# Varying a minibinder against a bacterial HepT-like protein

The target is a bacterial HepT-like domain-containing protein.

Target sequence: MEKRVKILVAELEAQQKEIFTLHSTIQEKSKRLTPQLDDEDLINSLAYKLHNLYSAYEDLFKLVARFFENQIADMSGYHSELLNRMRLQIEGVRPRLLSDESFMLLDELRGFRHVFRHAYSYKLDAERVIKLSEKTASLIAPFQKDFEAFKKKIMS

Starting binder: MTLKELAELKIKEGEEIIENAKEEEKPELRKILKKIEKTLEKLVKENDPKYLQDIYDHAMEIPNIGTKDKFLEIFDEVADFFALENQ

Computed backbone of the complex, before any changes:
Amino acid sequence: MEKRVKILVAELEAQQKEIFTLHSTIQEKSKRLTPQLDDEDLINSLAYKLHNLYSAYEDLFKLVARFFENQIADMSGYHSELLNRMRLQIEGVRPRLLSDESFMLLDELRGFRHVFRHAYSYKLDAERVIKLSEKTASLIAPFQKDFEAFKKKIMS
Amino acid sequence: MTLKELAELKIKEGEEIIENAKEEEKPELRKILKKIEKTLEKLVKENDPKYLQDIYDHAMEIPNIGTKDKFLEIFDEVADFFALENQ
């Protein structure tokens, strides 16, 4: 097995641990919320954790892209957005990382960044933040399955 | 430039994005843009930031990620302008 692949897997596993820690924090924070509790500080804290969660996933995607896609001599014709690239098999370069199920949930999290960028300018909608937090719980299992499959393919 | 004028400009930019989209996508995109336009009218009239969040919700209905991102970006400009006026 190539030494570079073993180093990549170690880096990916370290990043996966950060991602799961953030998932756990979000799930713990969301359990304290009810529709009747309007705690702006808790809602903002949860929203900030959701933003960090996507950033942590994005960092994992960047590790994959930098390792495999920098090996391509000319990427000038390849303009796909990073998340979208992770659901593609790139023939002769790398297997796909994300199933469509993981992609759809991650895309919702990515879109939330637009809402969050002005969170200090206006009050976030608690229902939207809570609903997104619940969806991130649904992301855990499909992403874990995708990640394990990806690791097996690149180690083979 | 007023918030109303910017909103009208961004709706026209949305129409241009739709015109360049695949024909089979246009009916749903027009439906989504109409929801956004009505929500922008409420934003202008009521000056309530909840309507900005509604606009993003509508844009997120778009299945094509490239088209979705174009919509999110043009309405980010409305959100930025609104924030500066209401700081």

All structures and outcomes below are a structural model's predictions, and none was measured.

## 1. K68W

K68W, in binder helix 4, was predicted to be severely damaging. The lysine had formed a salt bridge with target D107, and with tryptophan there the binder could not be placed reliably. A bulky, neutral ring probably suited this charged patch poorly. The starting design remained the parent.

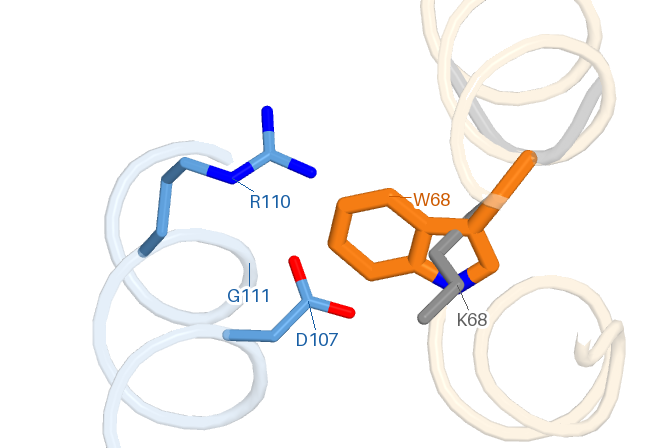
K68W laid onto the parent's pose near target D107, R110 and G111, with the old side chain gray, the new one orange and target residues blue. The close-ups each come from a single predicted structure, whose polar contacts are dashed; a bond that most other predictions lack is treated as absent in the text.

## 2. Q53N

Q53N, in helix 3, gave a better predicted binder and became the parent. Glutamine had touched target V115, Y122 and R128 and hydrogen-bonded to the backbone of K123 and D125. The shorter asparagine hydrogen-bonded to target Y122 instead. Binder Y56 left target H114 and settled against G111, gaining hydrogen bonds to the backbone of G111 and F112. This reseating may have outweighed losses such as binder D54's salt bridge with target R128.

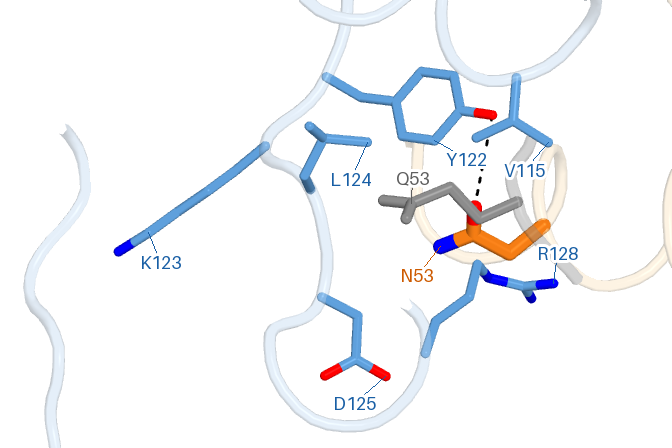
Q53N among target V115, Y122, K123, D125 and R128.

## 3. L52N/K68R/F75Y

L52N/K68R/F75Y was predicted to impair binding greatly, and was dropped. In helix 3, leucine had rested against target Y122, which the polar N52 only grazed. In helix 4, R68 kept the salt bridge with target D107 but approached the similarly charged R110, while Y75 stayed against target H114 and H118 and added a hydrogen bond to Y122. Lost packing and charge repulsion were both plausible causes.

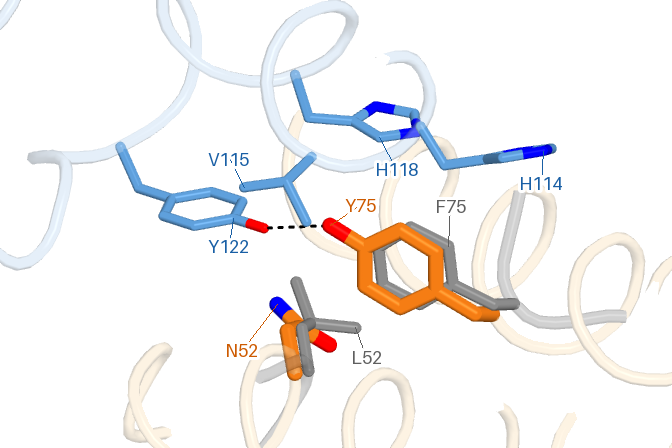
F75Y and L52N near target H114, V115, H118 and Y122.

## 4. L6F/P49S/F75Y

Predicted binding improved with L6F/P49S/F75Y, and all three mutations were carried forward. Position 6, in helix 1, had no lasting target contact, and S49, in helix 3, touched target Y122 as proline had. Y75 added target V115 to its histidine contacts, and binder N53 reached target R128. No mutation could be credited alone, but tyrosine's acceptance here pointed to L52N or K68R as the earlier problem.

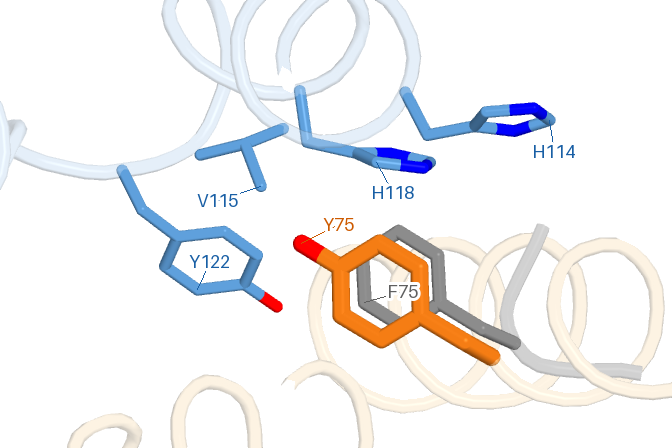
F75Y beside target H114, V115, H118 and Y122.

## 5. L52V/D76E/F82R

L52V/D76E/F82R was a much poorer predicted binder than the parent. The shorter V52 no longer reached target Y122. In helix 4, E76 preserved aspartate's hydrogen bonds to target H114 and H118 and its salt bridge with R117, but binder Y75 and A79 lost contact with H118. Position 82 had no stable contact either way. Shortening L52 was one suspect, and the longer acid may also have displaced its helix.

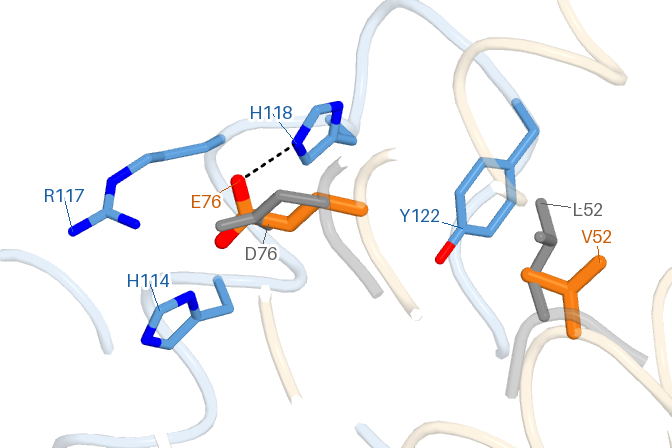
D76E and L52V near target H114, R117, H118 and Y122.

## 6. M60Y/I65D/D76L

M60Y/I65D/D76L was predicted to be very harmful, and gave no dependable complex. Binder M60, in helix 3, had lain over target G111, where a ring might not fit. I65, in helix 4, had nestled among target E81, N84, F103 and R110, so aspartate put a charge where a hydrophobic group had been. L76 could not reproduce D76's polar bonds. Any of these could have been responsible.

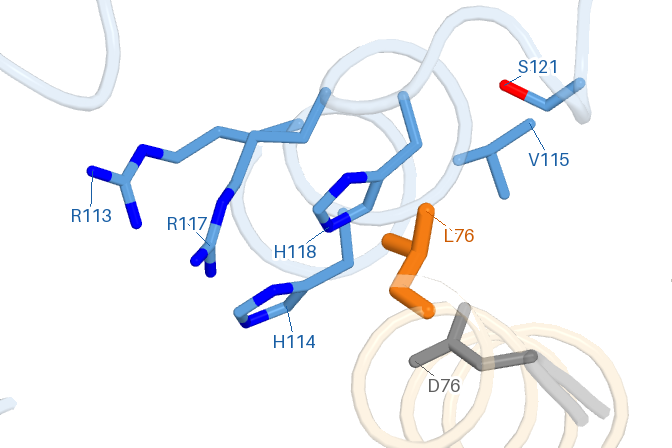
D76L near target H114, R117 and H118.

## 7. M60L/D76N/A83G

M60L/D76N/A83G was also predicted to impair binding severely, leaving the binder's position uncertain. Leucine introduced branching where M60 had met target G111, and asparagine removed the charge that D76 had offered target R117. A83 had only brushed target S121, but glycine may have loosened the end of helix 4. The parent was kept.

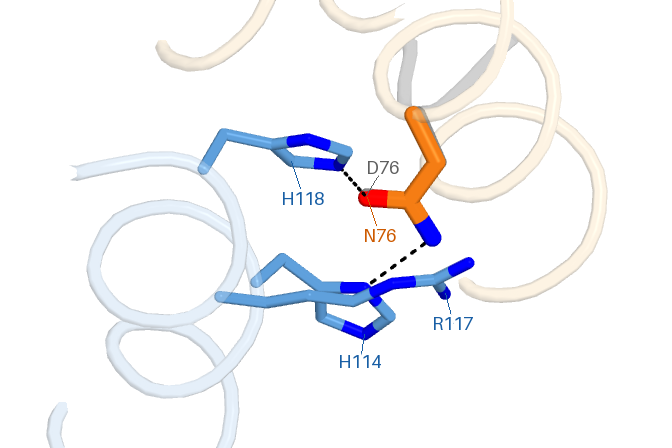
D76N facing target H114, R117 and H118.

## 8. G66D/T67I/D80E

G66D/T67I/D80E, all in helix 4, was predicted to be advantageous and became the parent. D66 made a marginal new contact with target E81, while position 67 stayed off the interface. E80 lay against target H118, to which aspartate had hydrogen-bonded. These changes did not clearly explain the gain, although all three new residues generally suit a helix better than those they replaced.

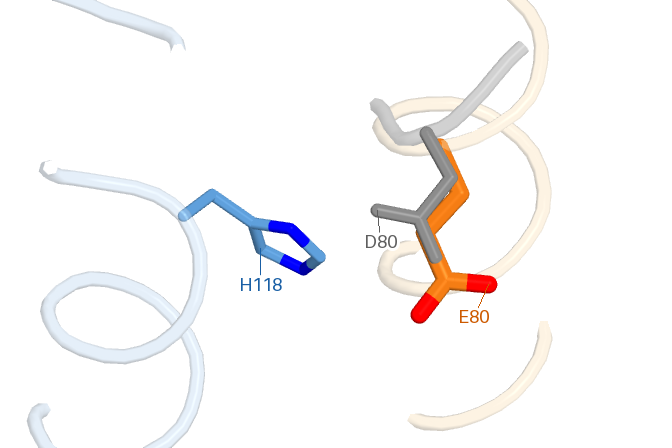
D80E beside target H118.

## 9. I65K/D69E/A83V

I65K/D69E/A83V made a far poorer predicted binder, with no trustworthy placement on the target. Lysine put a positive charge into I65's site beside target F103 and R110, and glutamate lengthened the acid that had paired with R110. In the parent, binder A83 touched target Y122 and hydrogen-bonded to it through its own backbone, an approach that branched valine may have hindered. These effects could not be separated.

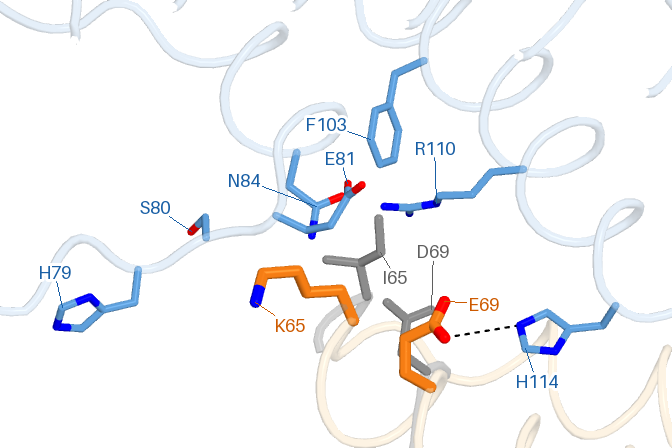
I65K and D69E near target E81, N84, F103, R110 and H114.

## 10. T2N

T2N was predicted to be harmless, but offered no clear gain and was not kept. Neither threonine nor asparagine made lasting target contact from the binder's N-terminal loop, which probably explained the indifference.

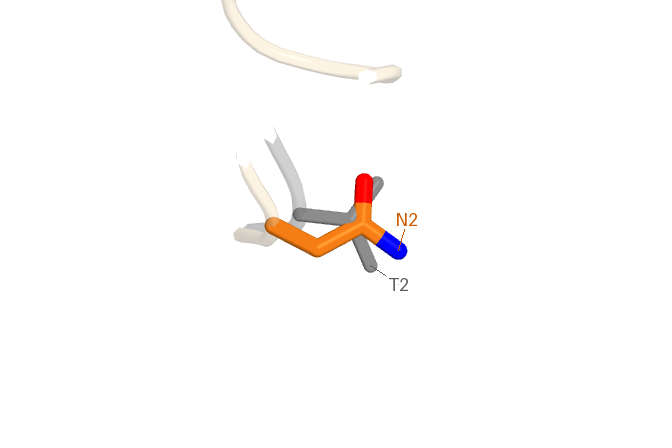
T2N, with no target residue close enough to draw.

## 11. Y56K

On its own, Y56K was predicted to be highly damaging, and no reliable complex emerged. From helix 3, the tyrosine had covered target G111 and V115 and hydrogen-bonded to the backbone of G111 and F112. Glycine leaves a helix's backbone exposed, so a flat ring with a polar tip probably fitted there in a way that flexible, charged lysine could not.

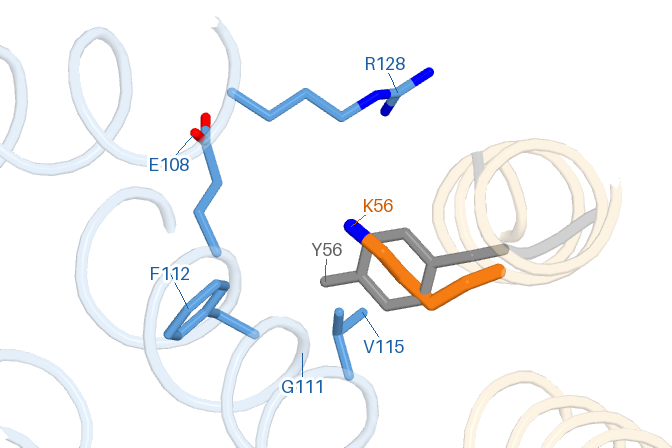
Y56K near target G111, F112, V115 and R128.

## 12. M60L

M60L alone was predicted to impair binding sharply. Methionine had rested on target G111, whereas leucine met the acidic E108 instead. New contacts from binder N53 and Y56 to target R128 did not compensate. An unbranched chain seemed to suit the shallow glycine surface, and this mutation may have been enough to account for candidate 7.

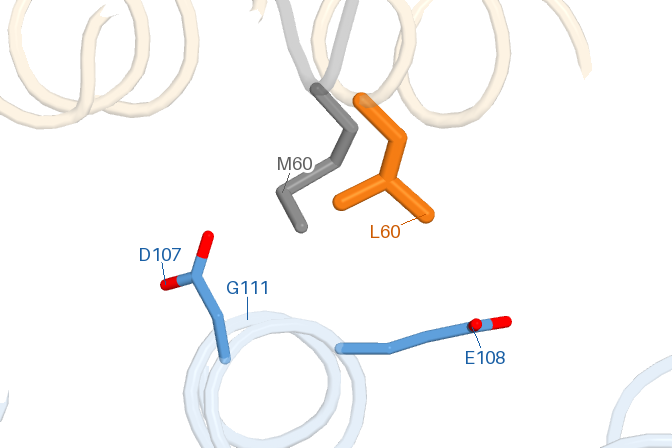
M60L near target D107, E108 and G111.

## 13. D57N/A79G/E80D

D57N/A79G/E80D was predicted to be very harmful. In helix 3, neutral N57 reduced a salt bridge with target R128 to a hydrogen bond. In helix 4, G79 lost most of alanine's contact with target H118 and the backbone hydrogen bond to Y122. D80 exchanged contact with H118 for a salt bridge with target R117, and binder D76 lost its hydrogen bond to H118. The new ion pair apparently could not offset these losses.

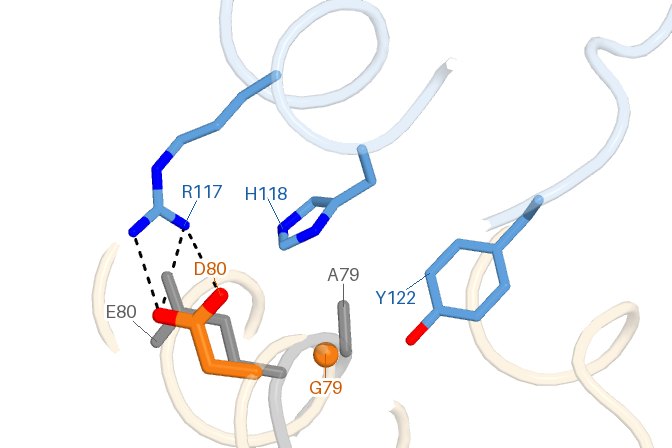
A79G and E80D near target R117, H118 and Y122.

## 14. K68N/L72Y/E80Y

With K68N/L72Y/E80Y, the candidate was a much poorer predicted binder and its placement was unresolved. Asparagine removed the charge that had paired with target D107. Tyrosines replaced L72, which had leaned on target H114, and E80, which had leaned on H118. The rings may have crowded the histidines, though the lost salt bridge was also a plausible cause.

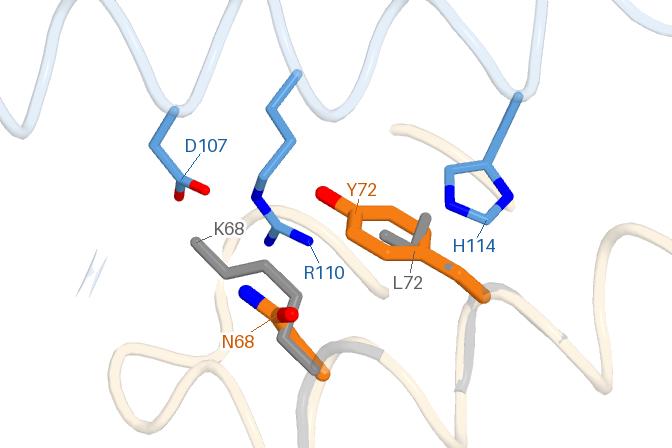
L72Y and K68N laid onto the parent's pose near target D107, R110 and H114.

## 15. D54T/D66Q/F82Y

D54T/D66Q/F82Y was predicted to impair binding and was set aside. T54 lost aspartate's faint contact with target R128, Q66 only skimmed target H79, S80 and E81, and binder K68 came near the positive target R110. The clearest loss was at position 82, where phenylalanine had touched target Y122 in this parent and tyrosine did not.

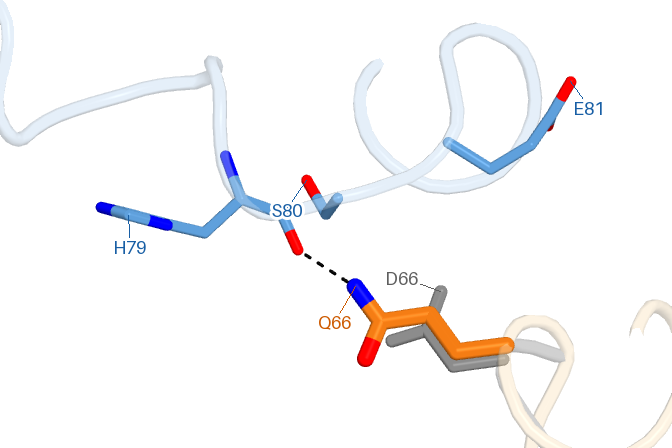
D66Q near target H79, S80 and E81.

## 16. L33F

L33F was predicted to be tolerated, ranking about level with the parent, which was retained. This helix 2 position had no persistent target contact with either side chain, and the binder apparently accommodated the larger hydrophobic group.

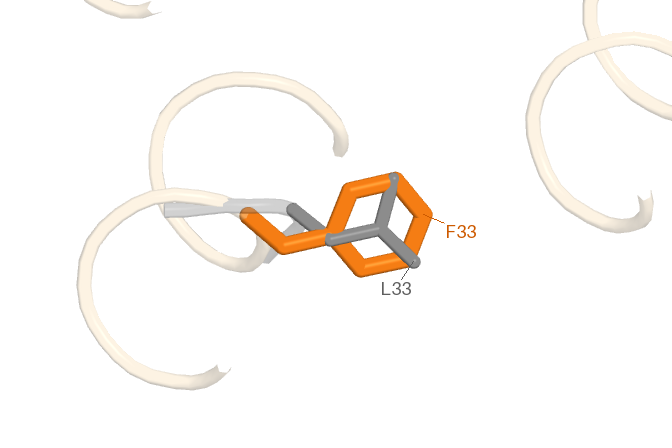
L33F, with no target residue within drawing distance.

## 17. F82Y

F82Y by itself gave a poorer predicted binder. Near the end of helix 4, the ring again lost contact with target Y122. The added hydroxyl may have lacked room or preferred solvent. This mutation could therefore explain much of the decline in candidate 15.

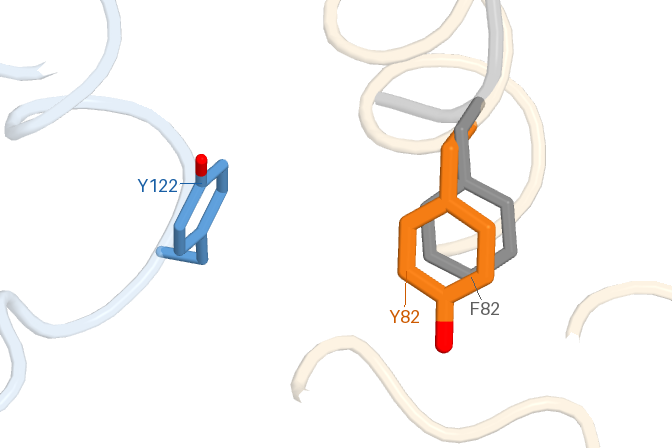
F82Y near target Y122.

## 18. N53S/I65L/K68E

N53S/I65L/K68E was predicted to be strongly damaging, and was rejected. S53 retained little of asparagine's contact with target R128, while L65 kept isoleucine's partners and added target D107. E68 formed a salt bridge with target R110, but placed a negative charge beside D107, lysine's former partner. That repulsion was a likely contributor, although it was not tested alone.

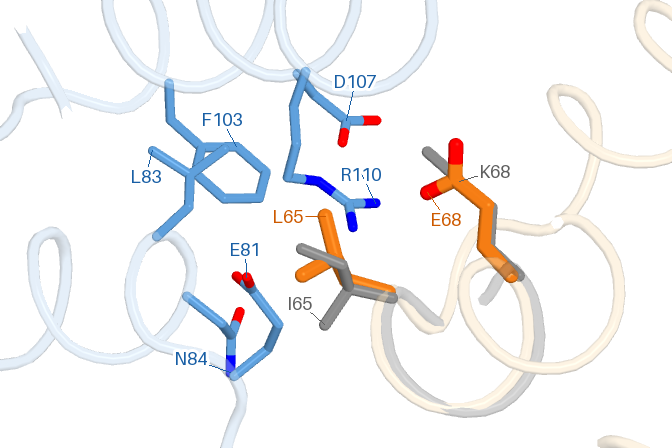
I65L and K68E near target E81, N84, F103, D107 and R110.

## What the predictions favor for this target

The best design was candidate 8, carrying L6F/P49S/Q53N/G66D/T67I/F75Y/D80E. It was a far better predicted binder than the starting design, with a confidently modelled interface.

Final binder: MTLKEFAELKIKEGEEIIENAKEEEKPELRKILKKIEKTLEKLVKENDSKYLNDIYDHAMEIPNIDIKDKFLEIYDEVAEFFALENQ

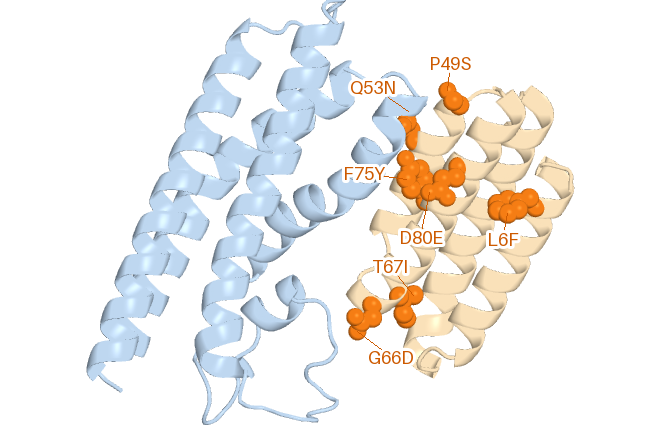
The final complex, with the target pale blue, the binder pale orange and side chains that differ from the start as orange spheres.

Single mutations gave the firmest guidance. In binder helix 3, the predictions favored asparagine over glutamine at 53, tyrosine at 56 against the backbone of target G111 and F112, and unbranched methionine at 60 over G111. In helix 4, they favored lysine over tryptophan at 68, opposite target D107, and phenylalanine over tyrosine at 82, against target Y122.

Combined mutations suggested the rest, less certainly. The target's arginines were matched by binder acids: D57 for R128, D69 for R110 and D76 for R117, with D76 also hydrogen-bonding to target H114 and H118. Those histidines were lined by binder L72, Y75, A79 and E80. Hydrophobic side chains suited binder 52, against target Y122, and 65, beside target F103, while the small A79 and A83 let the binder's backbone reach Y122.

The predictions argued against putting charge at binder 56 or 65, neutralizing the paired charges, reversing the charge at 68, shortening L52, or introducing glycine late in helix 4. Even conservative swaps at the interface could be costly, whereas the isolated changes away from it, at 2 and 33, made little predicted difference.